The target is a PadR family transcriptional regulator from Archaea.

Target sequence: MPIERLKKKTREELLWPYLLKLLLIEPAYAYELRKKVNENFGWKPPLTTSYTVLYRLERKEYITGTWEKEKGRPRKYYQITDKGEDLLKEGRSYFKDLQEKLFEDLDQLI

Starting minibinder: DELSEIKFELRQILGELKKEFQKVHEKIENLDEELEKLEEMLKNSSSGDSEEIKKLIKEVDEEIIIYGKKEVKIVERIIEVDDLLEIVKEI

All structures and binding outcomes here are computed predictions, with no affinity measurements behind them.

## Candidate 1: Glu76

The p.Glu76Lys variant was built from the starting binder, the first baseline, and was predicted to bind neither more nor less strongly. Neither side chain, on the binder's second helix, held a steady contact with the target, which probably explains why reversing the charge mattered so little.

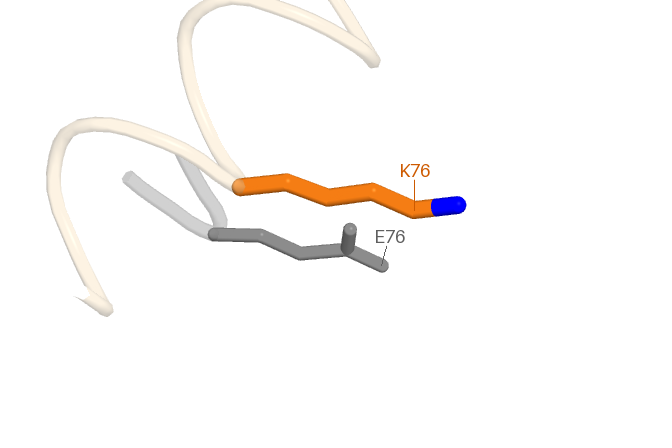
Close-up of p.Glu76Lys, old side chain gray and new one orange, with no target residue (blue in other close-ups) near enough to be drawn. Dashes in these pictures mark polar contacts in a single prediction; the text counts only contacts that most of the models share.

## Candidate 2: Ile79

The binder carrying p.Ile79Leu matched the baseline in predicted binding. On the second helix, Ile79 lay against the target's Thr52 and Arg56, whereas leucine met Thr52 and Tyr55. An equally sized hydrophobic side chain apparently traded one contact for another, and isoleucine was kept.

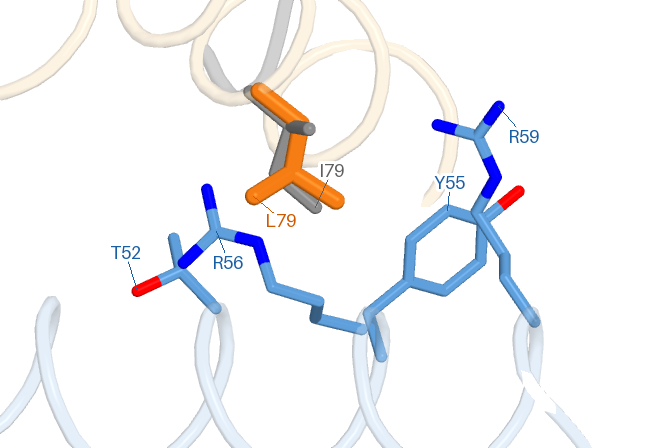
p.Ile79Leu beside target Thr52, Tyr55, Arg56 and Arg59.

## Candidate 3: Phe21

The predicted outcome of p.Phe21Lys for target engagement was a loss. Phe21, on the binder's first helix, rested against the target's helical Leu47, Thr48 and Tyr51. The lysine variant could not be placed reliably, so its contacts are unknown, but a flexible, charged side chain was probably a poor cover for this largely nonpolar patch.

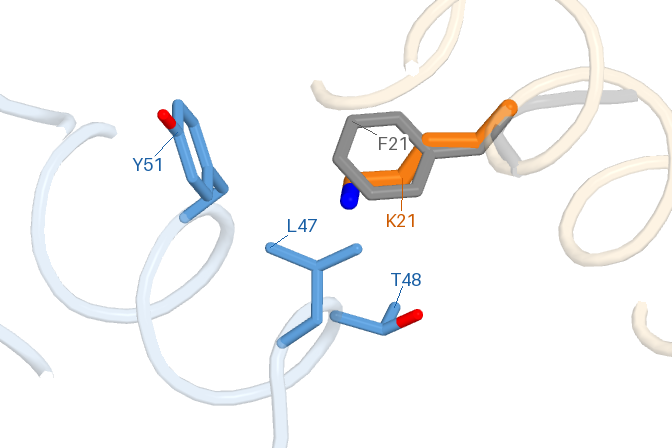
p.Phe21Lys, laid onto the earlier design's pose, with target Leu47, Thr48 and Tyr51.

## Candidate 4: Ile78

With p.Ile78Met, the modelled interaction kept about the same strength. Both side chains reached the target's Thr52 from the second helix. Elsewhere, binder Val72 gained contact with target Trp67, while binder Glu36 lost its salt bridge to Arg73 and binder Ile64 left Pro74. These shifts brought no net benefit, and the baseline stood.

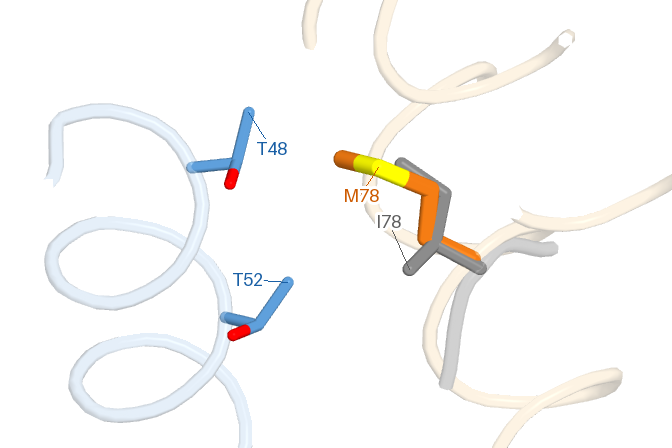
p.Ile78Met near target Thr48 and Thr52.

## Candidate 5: Ile65

Built from the same baseline, the p.Ile65Val variant was predicted to be neither a stronger nor a weaker binder. Ile65, on the second helix, only grazed the target's Pro74, and the shorter valine made no lasting contact. There was seemingly little to lose.

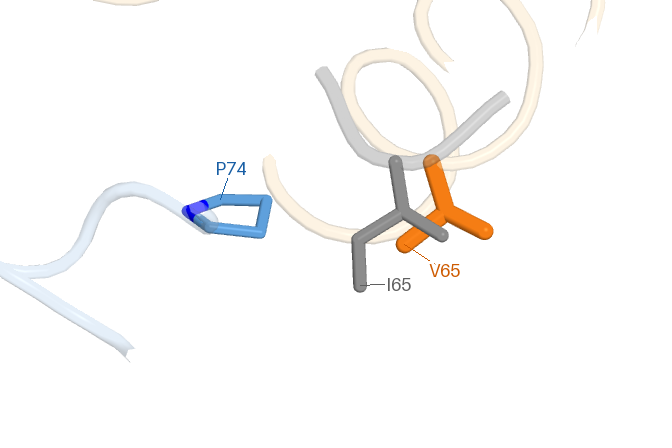
p.Ile65Val beside target Pro74.

## Candidate 6: Ile79

Carrying p.Ile79Phe, the binder underperformed the baseline in predicted binding. Isoleucine had fitted against the target's Thr52 and Arg56, but phenylalanine yielded no dependable arrangement of the complex. Since leucine had been tolerated, the larger, rigid ring may have crowded the target helix.

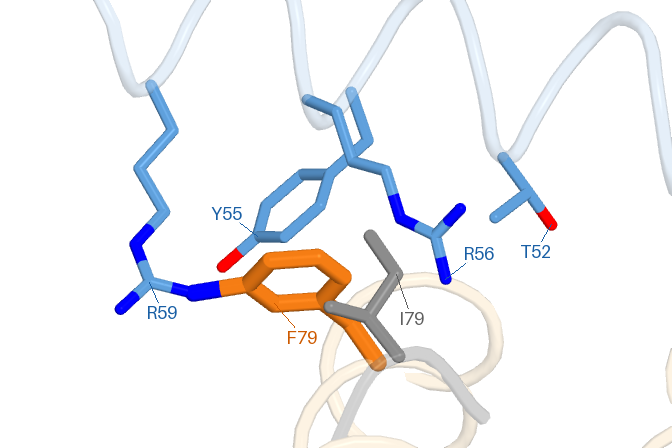
p.Ile79Phe with target Thr52, Tyr55, Arg56 and Arg59.

## Candidate 7: Val72

For p.Val72Gln, the computed outcome was an improvement. Val72, on the second helix, sat against the target's Tyr55. Glutamine brushed Tyr55 and also Trp67 and Lys76 on the target's strands. A longer, polar side chain may suit this mix of aromatic and charged neighbours, though such light contacts do not fully explain the gain. This candidate became the baseline.

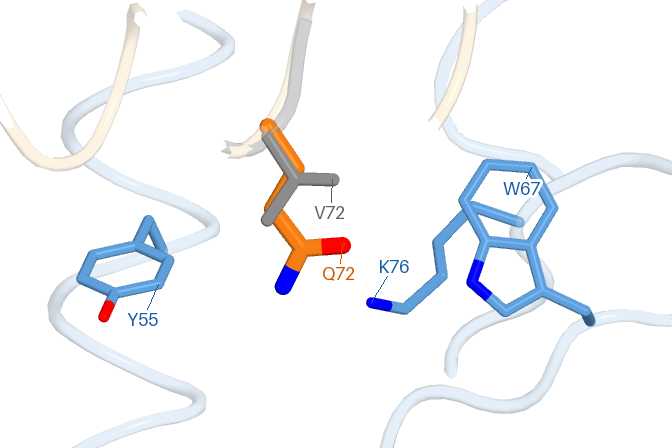
p.Val72Gln among target Tyr55, Trp67 and Lys76.

## Candidate 8: Ile65

The change p.Ile65Leu left predicted binding undisturbed. In the new baseline, binder Ile65 leaned on the target's Pro74, and leucine did not maintain that contact. Together with the valine result, this suggested that the contact contributed little. Isoleucine stayed.

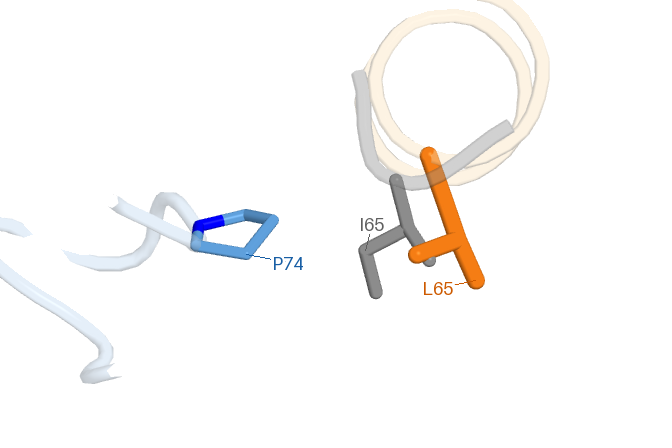
p.Ile65Leu next to target Pro74.

## Candidate 9: Glu39

The p.Glu39Asp variant was expected to bind about as strongly as the baseline. From the binder's first helix, both acids formed a salt bridge with the target's Arg73. The long, flexible arginine could presumably accommodate the shorter partner. The change was not carried forward.

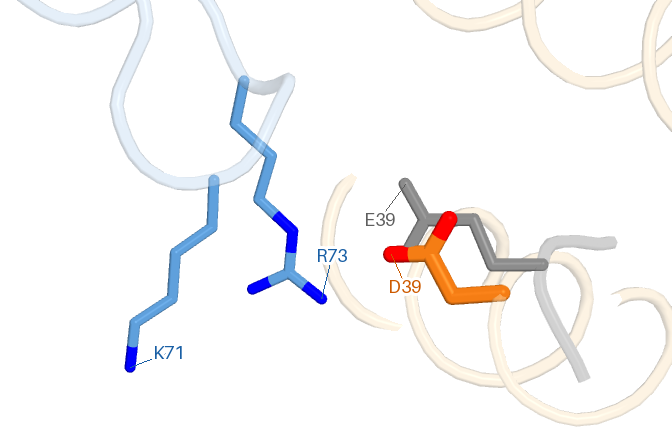
p.Glu39Asp with target Lys71 and Arg73.

## Candidate 10: Phe21

The binder with p.Phe21Tyr fell far short of the baseline in predicted binding. Phenylalanine had covered the target's Leu47, Thr48 and Tyr51, while the tyrosine variant had no trustworthy placement. Tyrosine adds only a hydroxyl, which may have lacked room or a hydrogen-bond partner. Aromatic character alone was not enough.

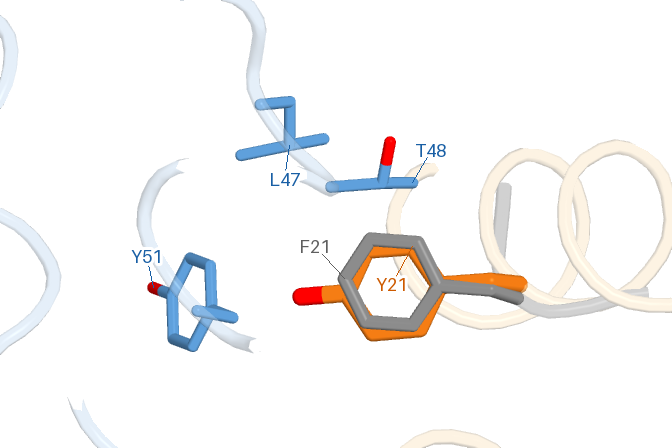
p.Phe21Tyr with target Leu47, Thr48 and Tyr51.

## Candidate 11: Ile79

The modelled effect of p.Ile79Gln on engagement was a loss. In this baseline, binder Ile79 touched the target's Thr52, Tyr55 and Arg56. With glutamine, the binding geometry was uncertain. Its longer, polar side chain plausibly fitted poorly in a spot that had accepted compact hydrocarbons.

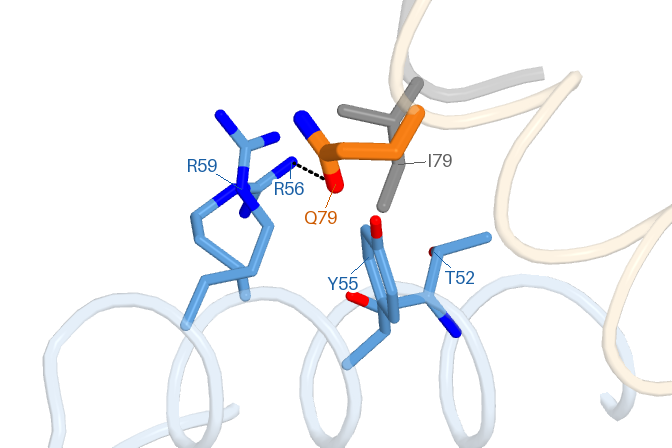
p.Ile79Gln near target Thr52, Tyr55, Arg56 and Arg59.

## Candidate 12: Phe21

The change p.Phe21Met undermined the predicted interaction. Methionine reached the same target residues as phenylalanine, Leu47, Thr48 and Tyr51, so the contacts alone do not explain the decline. With lysine and tyrosine also faring worse, the likely preference was for a flat, rigid and wholly nonpolar ring.

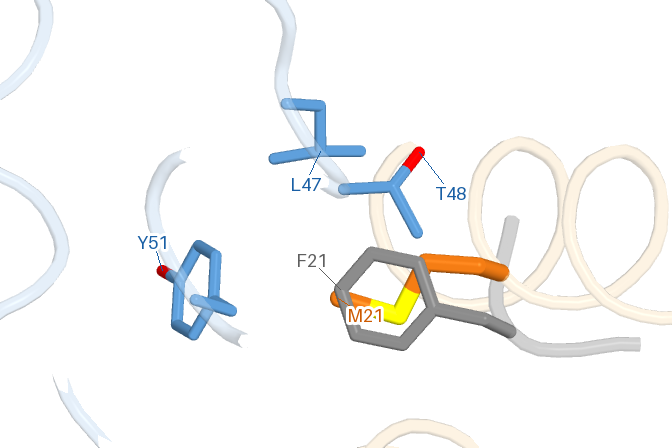
p.Phe21Met against target Leu47, Thr48 and Tyr51.

## Candidate 13: Lys18

The p.Lys18Ser variant was computed to be neither the stronger nor the weaker binder. Lys18, on the first helix, lay along the target's Thr48, and serine formed a hydrogen bond with that residue instead. Binder Ile65 also lost touch with target Pro74. The new bond offered no net advantage, so lysine remained.

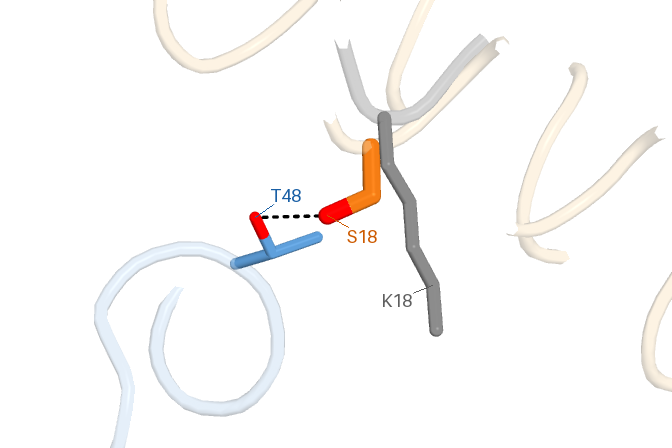
p.Lys18Ser beside target Thr48.

## Candidate 14: Ile64

Carrying p.Ile64Phe, the binder outperformed the baseline in predicted binding. Ile64, on the second helix, contacted only the target's Pro74. Phenylalanine spread across Arg73, Pro74 and Arg75, a strand segment of the target. An aromatic face can lie against proline and arginine side chains, and this broader coverage probably accounted for the gain. The change joined Gln72 in the baseline.

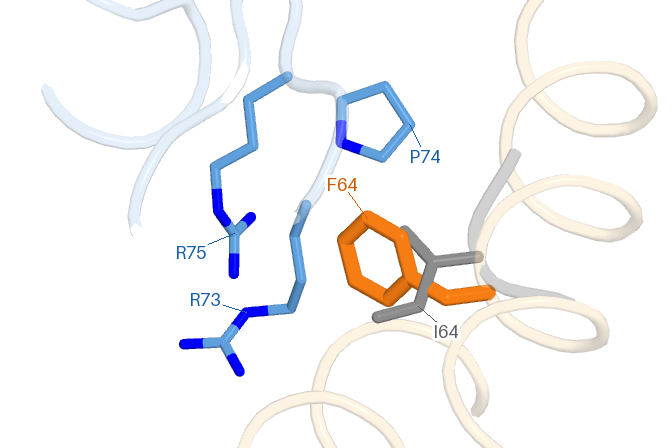
p.Ile64Phe with target Arg73, Pro74 and Arg75.

## Candidate 15: Val75

The predicted result of p.Val75Ala was a loss of engagement. Val75, on the second helix, nestled among the target's Tyr51, Thr52 and Tyr55, and alanine reached only Tyr55. Binder Phe64 also lost contact with target Arg73. Removing valine's methyl groups likely left a gap against the target helix, and valine was retained.

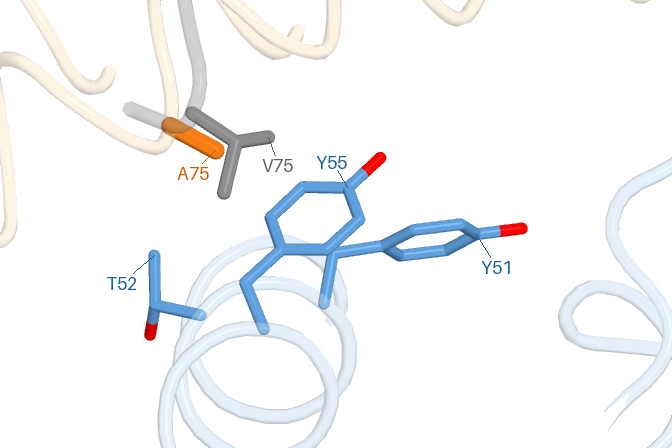
p.Val75Ala facing target Tyr51, Thr52 and Tyr55.

## Candidate 16: Ile79

With p.Ile79Val, the modelled interaction was greatly reinforced. Valine touched the same target residues as isoleucine, Thr52, Tyr55 and Arg56, so the contacts do not account for so large a gain. A tight, nonpolar site would fit the whole series: leucine was equivalent, phenylalanine and glutamine were worse, and the smaller valine may have let the helices settle together. This candidate became the baseline.

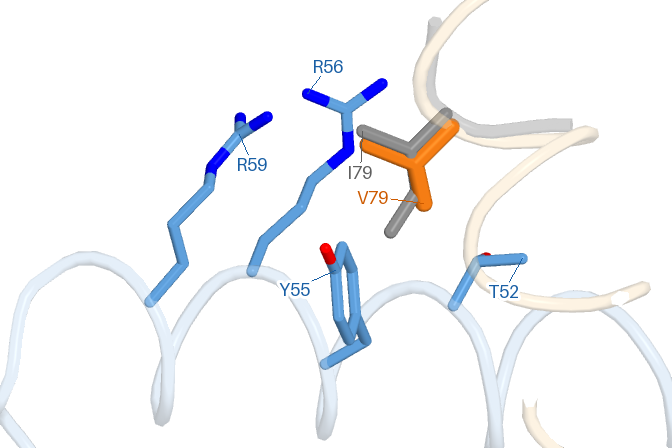
p.Ile79Val against target Thr52, Tyr55, Arg56 and Arg59.

## Candidate 17: Asp82

The p.Asp82Glu variant was predicted to bind on a par with the baseline. Either acid, late in the second helix, formed a salt bridge with the target's Arg56, so length seemed unimportant here. Binder Phe64 picked up contact with target Pro74, which had come and gone between models, without evident benefit. Aspartate was kept.

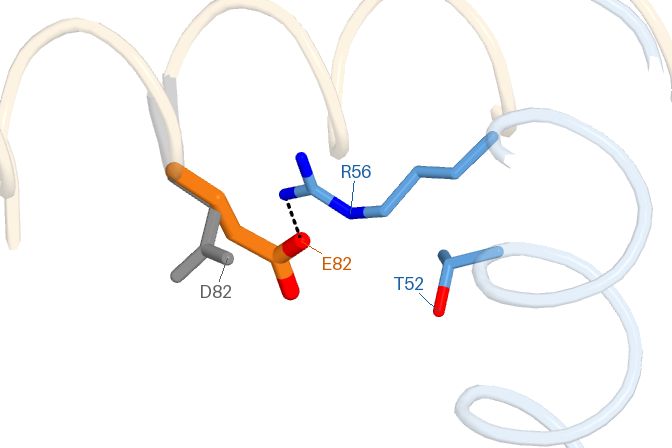
p.Asp82Glu near target Thr52 and Arg56.

## The final design

Candidate 16 was the best overall, combining p.Val72Gln, p.Ile64Phe and p.Ile79Val. It was predicted to bind far better than the starting design, with a confidently modelled interface.

Final sequence: DELSEIKFELRQILGELKKEFQKVHEKIENLDEELEKLEEMLKNSSSGDSEEIKKLIKEVDEEFIIYGKKEQKIVERIVEVDDLLEIVKEI

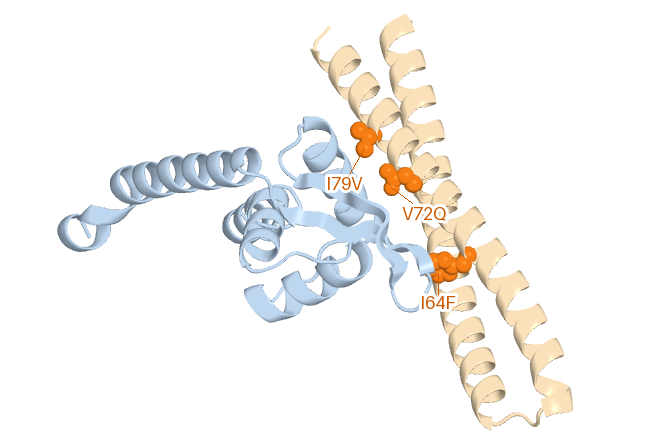
The whole final complex, target pale blue and binder pale orange, with side chains that differ from the start as orange spheres.

## What the target wants

The predictions favored closely fitted nonpolar side chains against the target's helical surface from Leu47 to Arg56. Binder Phe21 covered Leu47, Thr48 and Tyr51, with His25 alongside, and did better than lysine, methionine and especially tyrosine. Binder position 75 preferred valine to alanine against Tyr51, Thr52 and Tyr55. Position 79 did best with valine, tolerated isoleucine or leucine, and suffered with bulky phenylalanine or polar glutamine.

Toward the target's strands, the models rewarded larger side chains: phenylalanine at binder position 64, against Arg73 and Arg75, and glutamine at 72, which settled against Trp67 in the final complex.

Binder acids paired with the target's arginines: Asp32 with Arg75, Glu39 and Asp61 with Arg73, Asp82 with Arg56, and Asp83 with Arg56 and Arg59. Acid length made little predicted difference at 39 or 82, but removing these charges was never tested. The changes tried at binder positions 18, 65, 76 and 78 were also roughly neutral. Above all, the predictions favored keeping Phe21, not shrinking Val75, and avoiding bulk or polarity at 79.